The starting design is a 71-residue helical minibinder that lays its second and third helices against a bacterial N-acetyltransferase domain-containing protein.

Target sequence: MDETITCTWRDPLTDEEMVGLVRSHGGDAVAGWWDKVRTHSLGWVAARDGDGLLVGFVNVAWDGQDHAFLLDTKTRGSHQHRGIGTAVVQVAAAHARAAGCEWLHVDFEPHLRDFYFTACGFRPTDAGLIHLHSTP

Starting binder: MSEFERRLAERAAEHEKELGPEIMARVVDAVLQFAGFLLANADDGLSEEEIERLSFRLYASIIADDRERLQ

Predicted structure:
Amino acid sequence: MDETITCTWRDPLTDEEMVGLVRSHGGDAVAGWWDKVRTHSLGWVAARDGDGLLVGFVNVAWDGQDHAFLLDTKTRGSHQHRGIGTAVVQVAAAHARAAGCEWLHVDFEPHLRDFYFTACGFRPTDAGLIHLHSTP
Amino acid sequence: MSEFERRLAERAAEHEKELGPEIMARVVDAVLQFAGFLLANADDGLSEEEIERLSFRLYASIIADDRERLQ
Repeated sequence: MDETITCTWRDPLTDEEMVGLVRSHGGDAVAGWWDKVRTHSLGWVAARDGDGLLVGFVNVAWDGQDHAFLLDTKTRGSHQHRGIGTAVVQVAAAHARAAGCEWLHVDFEPHLRDFYFTACGFRPTDAGLIHLHSTP
Repeated sequence: MSEFERRLAERAAEHEKELGPEIMARVVDAVLQFAGFLLANADDGLSEEEIERLSFRLYASIIADDRERLQ
């Protein structure tokens, strides 16, 4: 098995590949969601191993100007300790910078605090969410 | 790391004529931040060789974006 990891900005990926990545870490796979979302993205990063298997992903939404938003970070369960999550996030940040964005935003569950603040270098700030649908 | 920096500087010098010093300073800075951050935070994941390879791939990708933005 080839251990070489490639991270590619805006790399085409199929619905099947996305479903496989989501299922590898126990998530509920929803076919077709990426096709709807990607038309509103500044871009995305796909990480692949030497066999071409999708092993990492992140989406970057943006306002077309100063603000980019990191969404839907995913790493294949078999590859979680290889630094792939950090690599895809940093490739995304570099491209948002090149596009002229001033800020890259993220929000996350508390167990990911060390990943985003330490491994990825995000600084804490005040932020907020209004849940726009009733429970859940 | 000095060999990586030397190779990066050589490629940046080639593109500076086309893209200008302001763009190339930003590109070099972004790639150096990328490599430095991964080296500091990839203690049992990515090797130095892998980080350098990813860094040059990132460089090429950003150059492509900057070319599009100038048109």

Binder helix 2 rests F34, F37 and L38 on a patch around the target's T86 and Q90. Helix 3 runs from a target strand at C7 and T8 to a target helix at A94 and H95. All structures and binding outcomes here are computed, not measured. Each mutant is built on the template, the best binder so far, and compared with it.

What does D29E do? The binder's D29, on helix 2, forms a salt bridge with target R97, and glutamate carries the same charge one carbon farther out.

Prediction: Computed binding is about the same, so the template stays. E29 has no lasting target contact, which suggests that this salt bridge contributes little to the starting design.

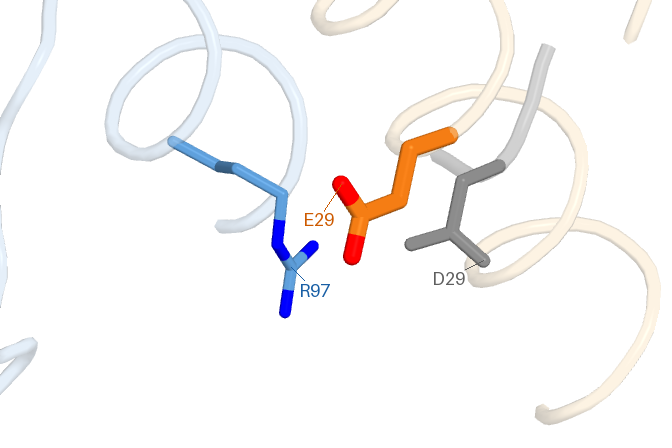
D29E beside target R97, with the old side chain in gray, the new one in orange and the target in blue. Each close-up shows one of several predicted models, with close polar atoms joined by dashes; the description keeps to bonds found in a majority of the models.

How about R26I, F37N and G45W together? Binder F37 lies against target T86, Q90, A119, C120 and G121. R26 only grazes target R97 and A98, as the loop residue G45 does H81 and R82.

Prediction: Computed binding goes down, and the mutant cannot be placed reliably on the target. Trading a broad aromatic ring for a small amide is a plausible cause, though the other mutations may contribute.

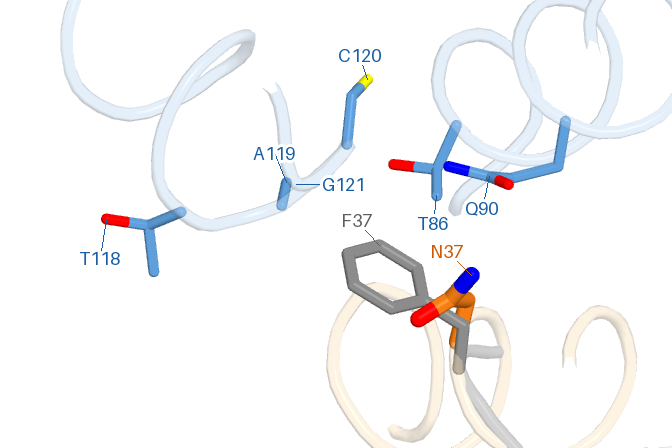
F37N laid onto the template's pose, with target T86, Q90 and T118 through G121.

What if helix 3 takes E50V, D65V and R69Y? E50 brushes the target's E3 and I5, D65 hydrogen-bonds to its H95, and R69 leans on its A99.

Prediction: This mutant is predicted to bind worse, with no dependable pose. Valine cannot replace aspartate's side-chain hydrogen bond, but the effect cannot be assigned to one mutation.

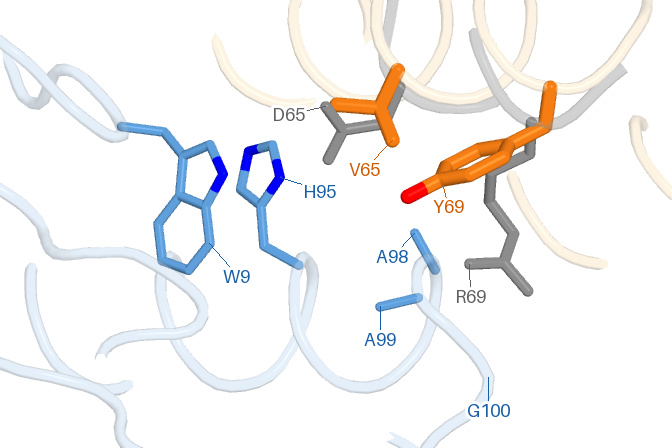
D65V and R69Y laid onto the template's pose, near target W9, H95 and A99.

Where do N41S, L46N and L58F lead? Binder N41 touches target A119, L46 skims target R82, G83 and A87 from the loop, and L58 sits on target A94.

Prediction: Predicted affinity is lower, and the binder's placement is uncertain. One possibility is that phenylalanine is too bulky where leucine meets the target helix.

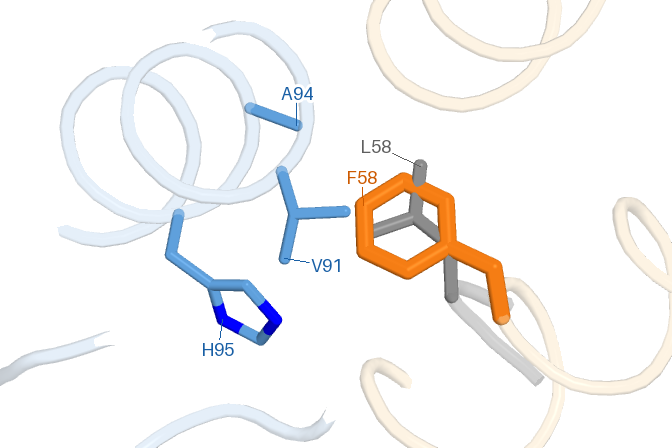
L58F with target V91, A94 and H95.

What comes of E3A, L38Q and L46V? The binder's E3, on helix 1, has no regular partner on the target. L38 rests on target T86, and L46 lightly touches target R82, G83 and A87.

Prediction: Computed binding goes up, and this mutant becomes the template. Q38 only grazes target Q90, while A3 and V46 make no lasting contact. Elsewhere, binder A30 now meets target A98 and Q33 meets target R97, while F37 leaves target A119 and D65 loses its hydrogen bond to target H95. The gain may come from helix 2 settling differently, with no single mutation clearly responsible.

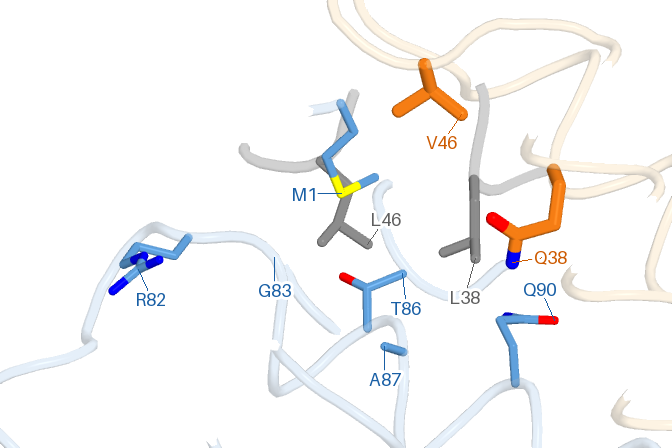
L38Q and L46V with target R82, G83, T86, A87 and Q90.

How does this template respond to R26Y, E50W and D65E? Its R26 hydrogen-bonds to the backbone of target A98 and lies against A98 and G100. E50 has no stable contact, and D65 now forms a salt bridge with target R10.

Prediction: Predicted binding is reduced, and no clear pose emerges. Tyrosine may be unable to reproduce arginine's hold on the backbone, although the other two mutations cloud that reading.

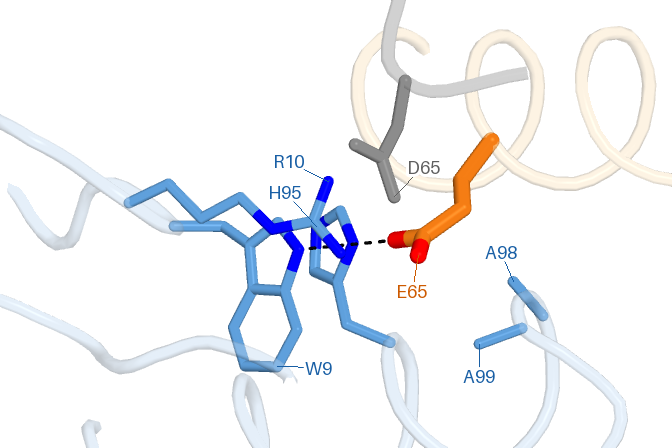
D65E with target W9, R10 and H95.

What does F37R do alone? The binder's phenylalanine currently sits against target Q90 and C120.

Prediction: Computed binding goes down sharply, leaving no trustworthy pose. Here the loss belongs to one mutation. This patch probably favors a flat, nonpolar ring over a flexible side chain whose charge is costly to bury.

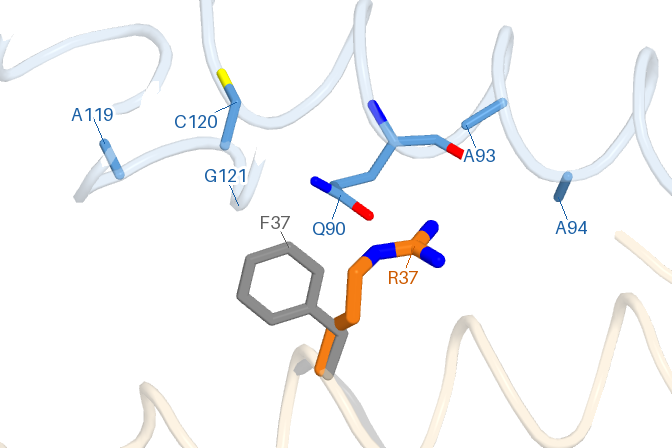
F37R laid onto the template's pose, with target Q90, A93, A94 and C120.

And F34Y, one turn along the same helix? Binder F34 rests on target Q90, and tyrosine adds just a hydroxyl to its ring.

Prediction: Predicted affinity is much higher, and Y34 joins the template. The ring still lies on Q90, while binder A30 gains contact with target A94 and D65 gains a hydrogen bond to target W9. No hydrogen bond to the target appears for the hydroxyl itself. It may suit the polar surroundings of Q90 or adjust how the helices sit, but the contacts do not fully explain so large a gain.

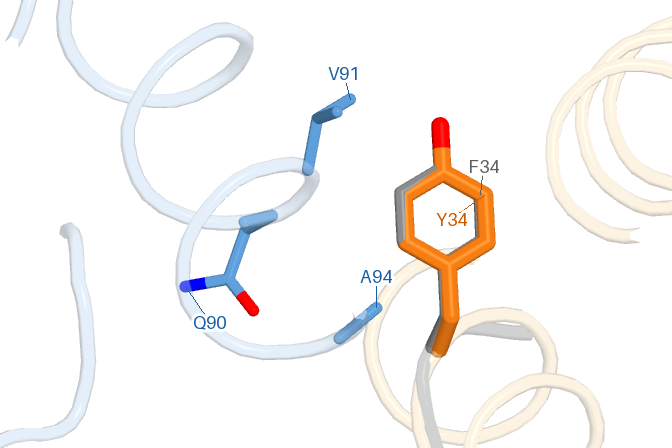
F34Y with target Q90, V91 and A94.

What happens when R26L, D29N and D65V each remove a charge? R26 holds the target's A98 backbone and touches its G100, D29 pairs with its R97, and D65 bonds to its W9 and R10.

Prediction: The mutant is predicted to bind far worse, and its position is unresolved. Leucine and valine have no side-chain groups for these polar bonds. They seem likelier causes than D29N, since D29E gave up the R97 salt bridge at no clear cost.

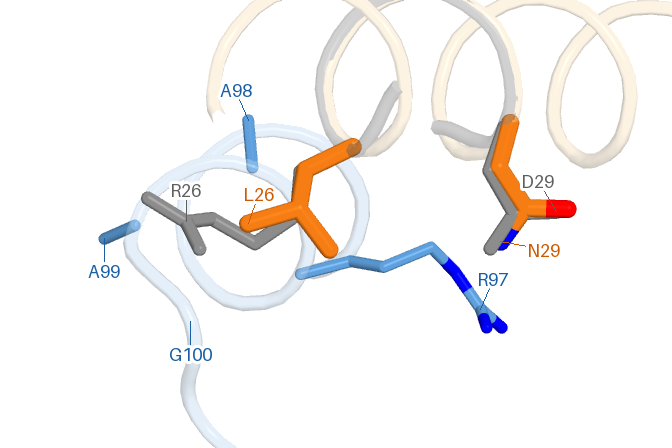
R26L and D29N laid onto the template's pose, with target R97 through G100.

What is the effect of A35Y, E48L and D66G? None of the three original binder residues keeps in contact with the target.

Prediction: Predicted binding is improved, and all three mutations enter the template. The new residues have no regular target contacts either. Binder I62 now reaches target A94, while D65 loses its salt bridge with target R10. An indirect change in the binder's shape is possible, but the contacts leave the cause open.

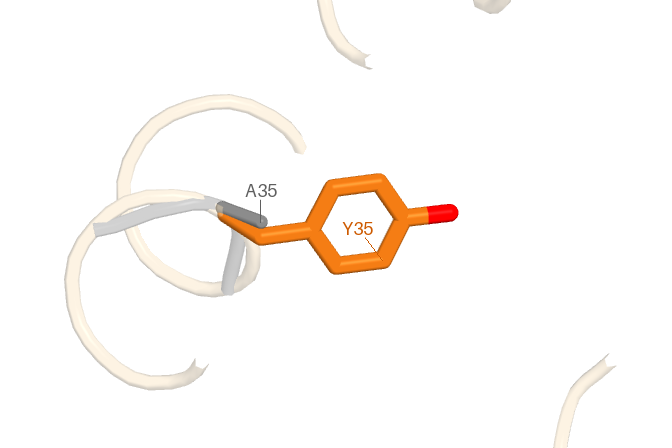
A35Y, with no target residue close enough to draw.

How do R26Y, S61Q and R69S fare? Binder R26 bonds to the backbone of target A98, S61 hydrogen-bonds to target H95, and R69 sits near the like charge of target R10.

Prediction: Predicted affinity is much lower, and the binder adopts a different pose. Y26 lies against target A93, A94 and R97, Q61 touches H95 without the hydrogen bond, and S69 meets target A99. Losing the hydrogen bonds that help position both helices probably outweighs any relief of charge repulsion.

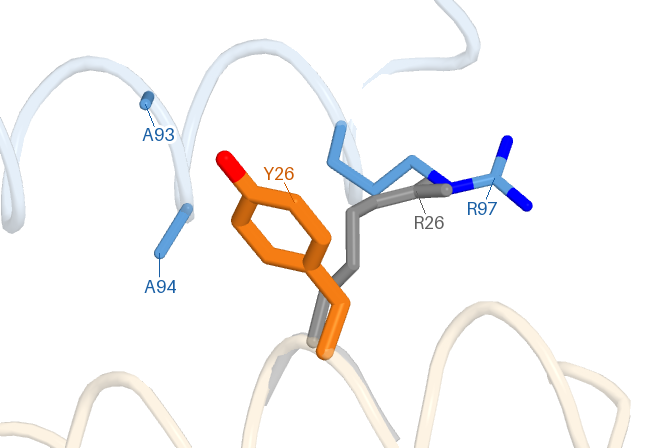
R26Y with target A93, A94 and R97, the template laid onto the mutant's pose.

What about V31I? V31, on binder helix 2, has no persistent target contact.

Prediction: Predicted binding is essentially unchanged, and the template keeps valine. I31 does not engage the target either, so its extra carbon apparently adds nothing to the interface.

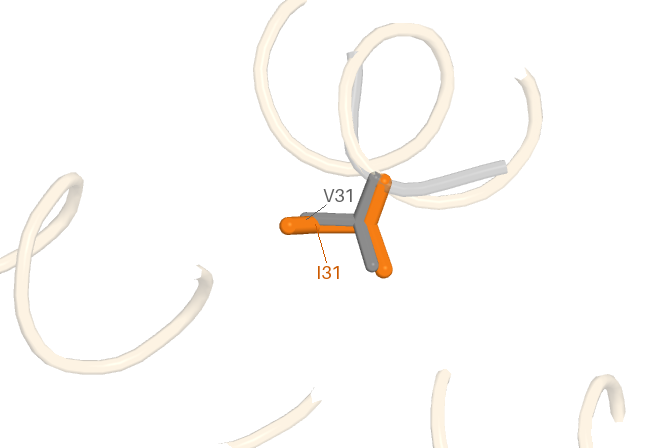
V31I, with no target residue near enough to show.

What does V46D do in the binder's loop? V46 has no steady partner on the target, and aspartate introduces a negative charge.

Prediction: Computed binding holds about level, and the mutation is not kept. D46 also finds no partner, suggesting that this position has little bearing on the present interface.

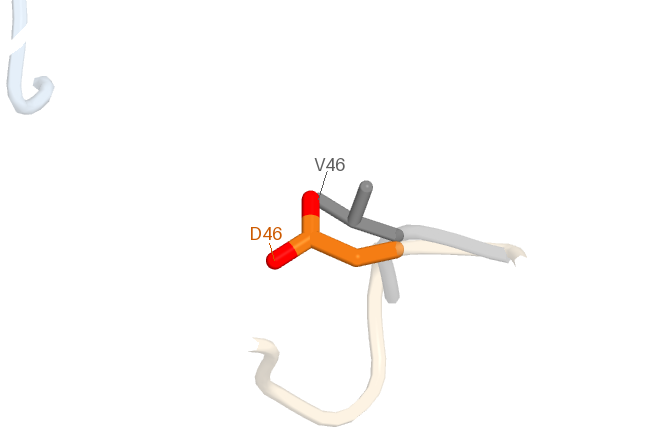
V46D, with no target residue within drawing range.

What follows from R26Q, D29Y and Q33D on helix 2? R26 contacts target A98 and G100, D29 forms its salt bridge with target R97, and Q33 rests against that same arginine.

Prediction: Computed binding goes down steeply. Q26 only brushes target R97 and A98, and Y29 scarcely reaches R97. D33 takes over the salt bridge, and binder D65 and R69 pick up contacts with target H95 and A99, respectively. These do not compensate, perhaps because nothing replaces the backbone hydrogen bond from R26.

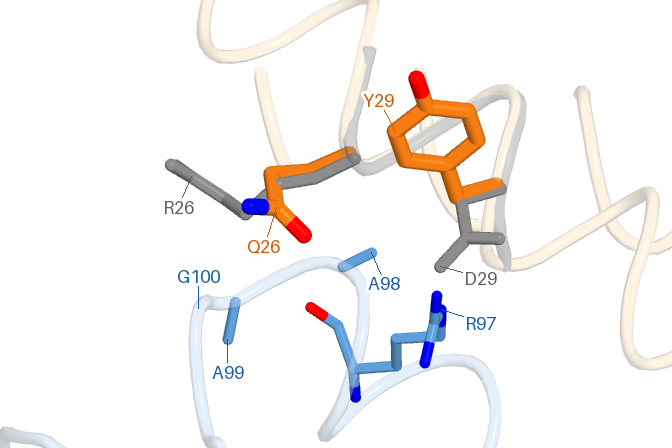
R26Q and D29Y with target R97 through G100.

What if Q33D comes with D65Q and R69S instead? In the template, Q33 leans on target R97, D65 touches and hydrogen-bonds to target W9, and R69 is close to target R10.

Prediction: Predicted binding is reduced. D33 forms a salt bridge with R97, Q65 still touches W9 but hydrogen-bonds to R10, and S69 just grazes R10. Binder L70 gains contact with target A98, while I62 leaves target A94. The lost W9 bond or I62 contact may matter, or D33 may sit poorly near the binder's own acidic D29.

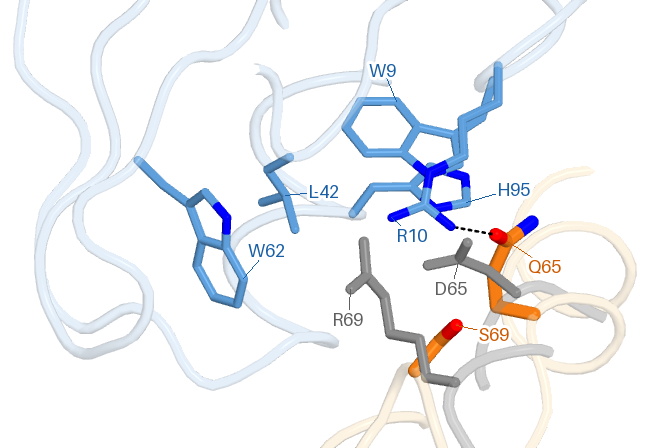
D65Q and R69S with target W9, R10, L42, W62 and H95.

How does the binder take L32N, F37N and R57Q? L32 has no regular target contact, F37 covers target T86, Q90 and C120, and R57 hydrogen-bonds to target T8 and the C7 backbone.

Prediction: It is predicted to bind worse. N37 retains only a faint contact with Q90, and neither N32 nor Q57 engages the target, though binder E68 gains a salt bridge with target R10. The shorter side chains at 37 and 57 probably fail to cover the patch and reach the strand.

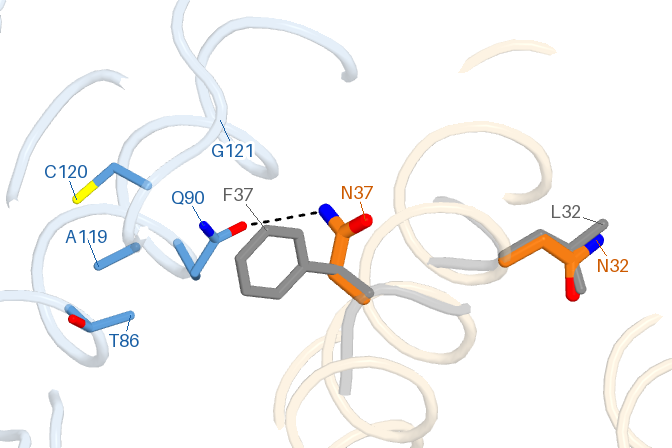
F37N and L32N with target T86, Q90 and A119 through G121.

What do D29Y, F37H and R57L produce? D29 pairs with the target's R97, F37 lies over its T86, Q90 and C120, and R57 bonds to its C7 and T8.

Prediction: Predicted affinity is far lower, with no reliable pose. Histidine is smaller and more polar than phenylalanine, and leucine's side chain cannot hydrogen-bond to the strand, so several losses may add up.

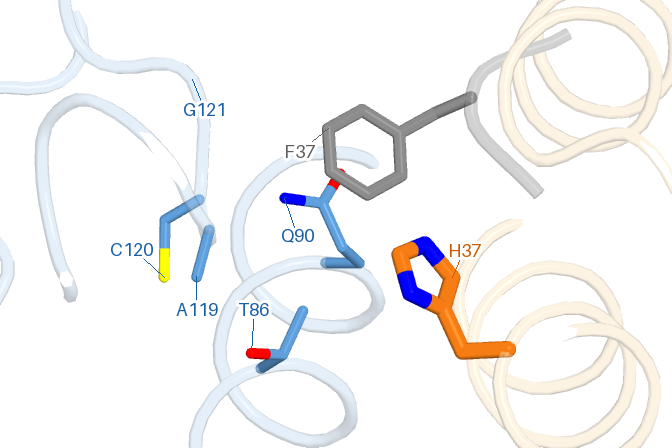
F37H laid onto the template's pose, with target T86, Q90 and A119 through G121.

The best design overall carries E3A, F34Y, A35Y, L38Q, L46V, E48L and D66G. It is predicted to bind far better than the starting design, and its interface is modelled with confidence.

Final binder: MSAFERRLAERAAEHEKELGPEIMARVVDAVLQYYGFQLANADDGVSLEEIERLSFRLYASIIADGRERLQ

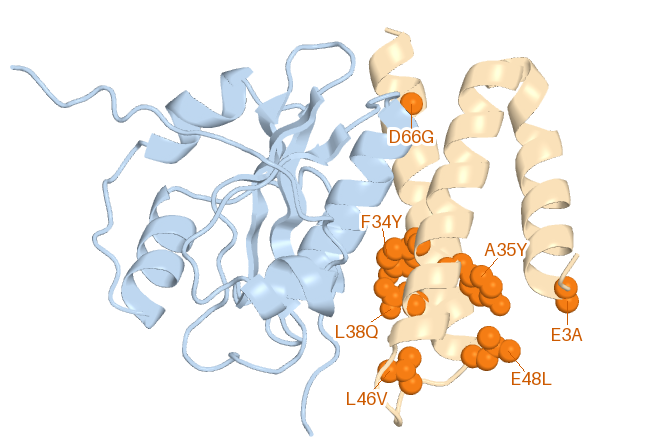
The whole final complex, with the target in pale blue, the binder in pale orange and the side chains that differ from the start as orange spheres.

On binder helix 2, the predictions favor aromatic rings around target Q90: tyrosine at 34, and phenylalanine at 37, which also covers target T86 and C120. Single mutations support both choices. The small A30 fits against target A94, R97 and A98, and arginine at 26 reaches the A98 backbone. Binder D29 and Q33 flank R97, although a salt bridge there seems to count for little by itself.

On helix 3, the favored design uses arginine at 57 to bond to target C7 and T8, serine at 61 for target H95, and aspartate at 65 for target W9, with the nonpolar L58 and I62 over target A94. These preferences, like that for R26, are less certain, because they rest on contacts and grouped mutations.

The predictions argue against charged or polar replacements for F37, and against combinations that strip the hydrogen bonds from binder positions 26, 57, 61 and 65, even when a new salt bridge appears. They favor rings and snug nonpolar side chains along the target helix, flanked by polar groups of suitable reach.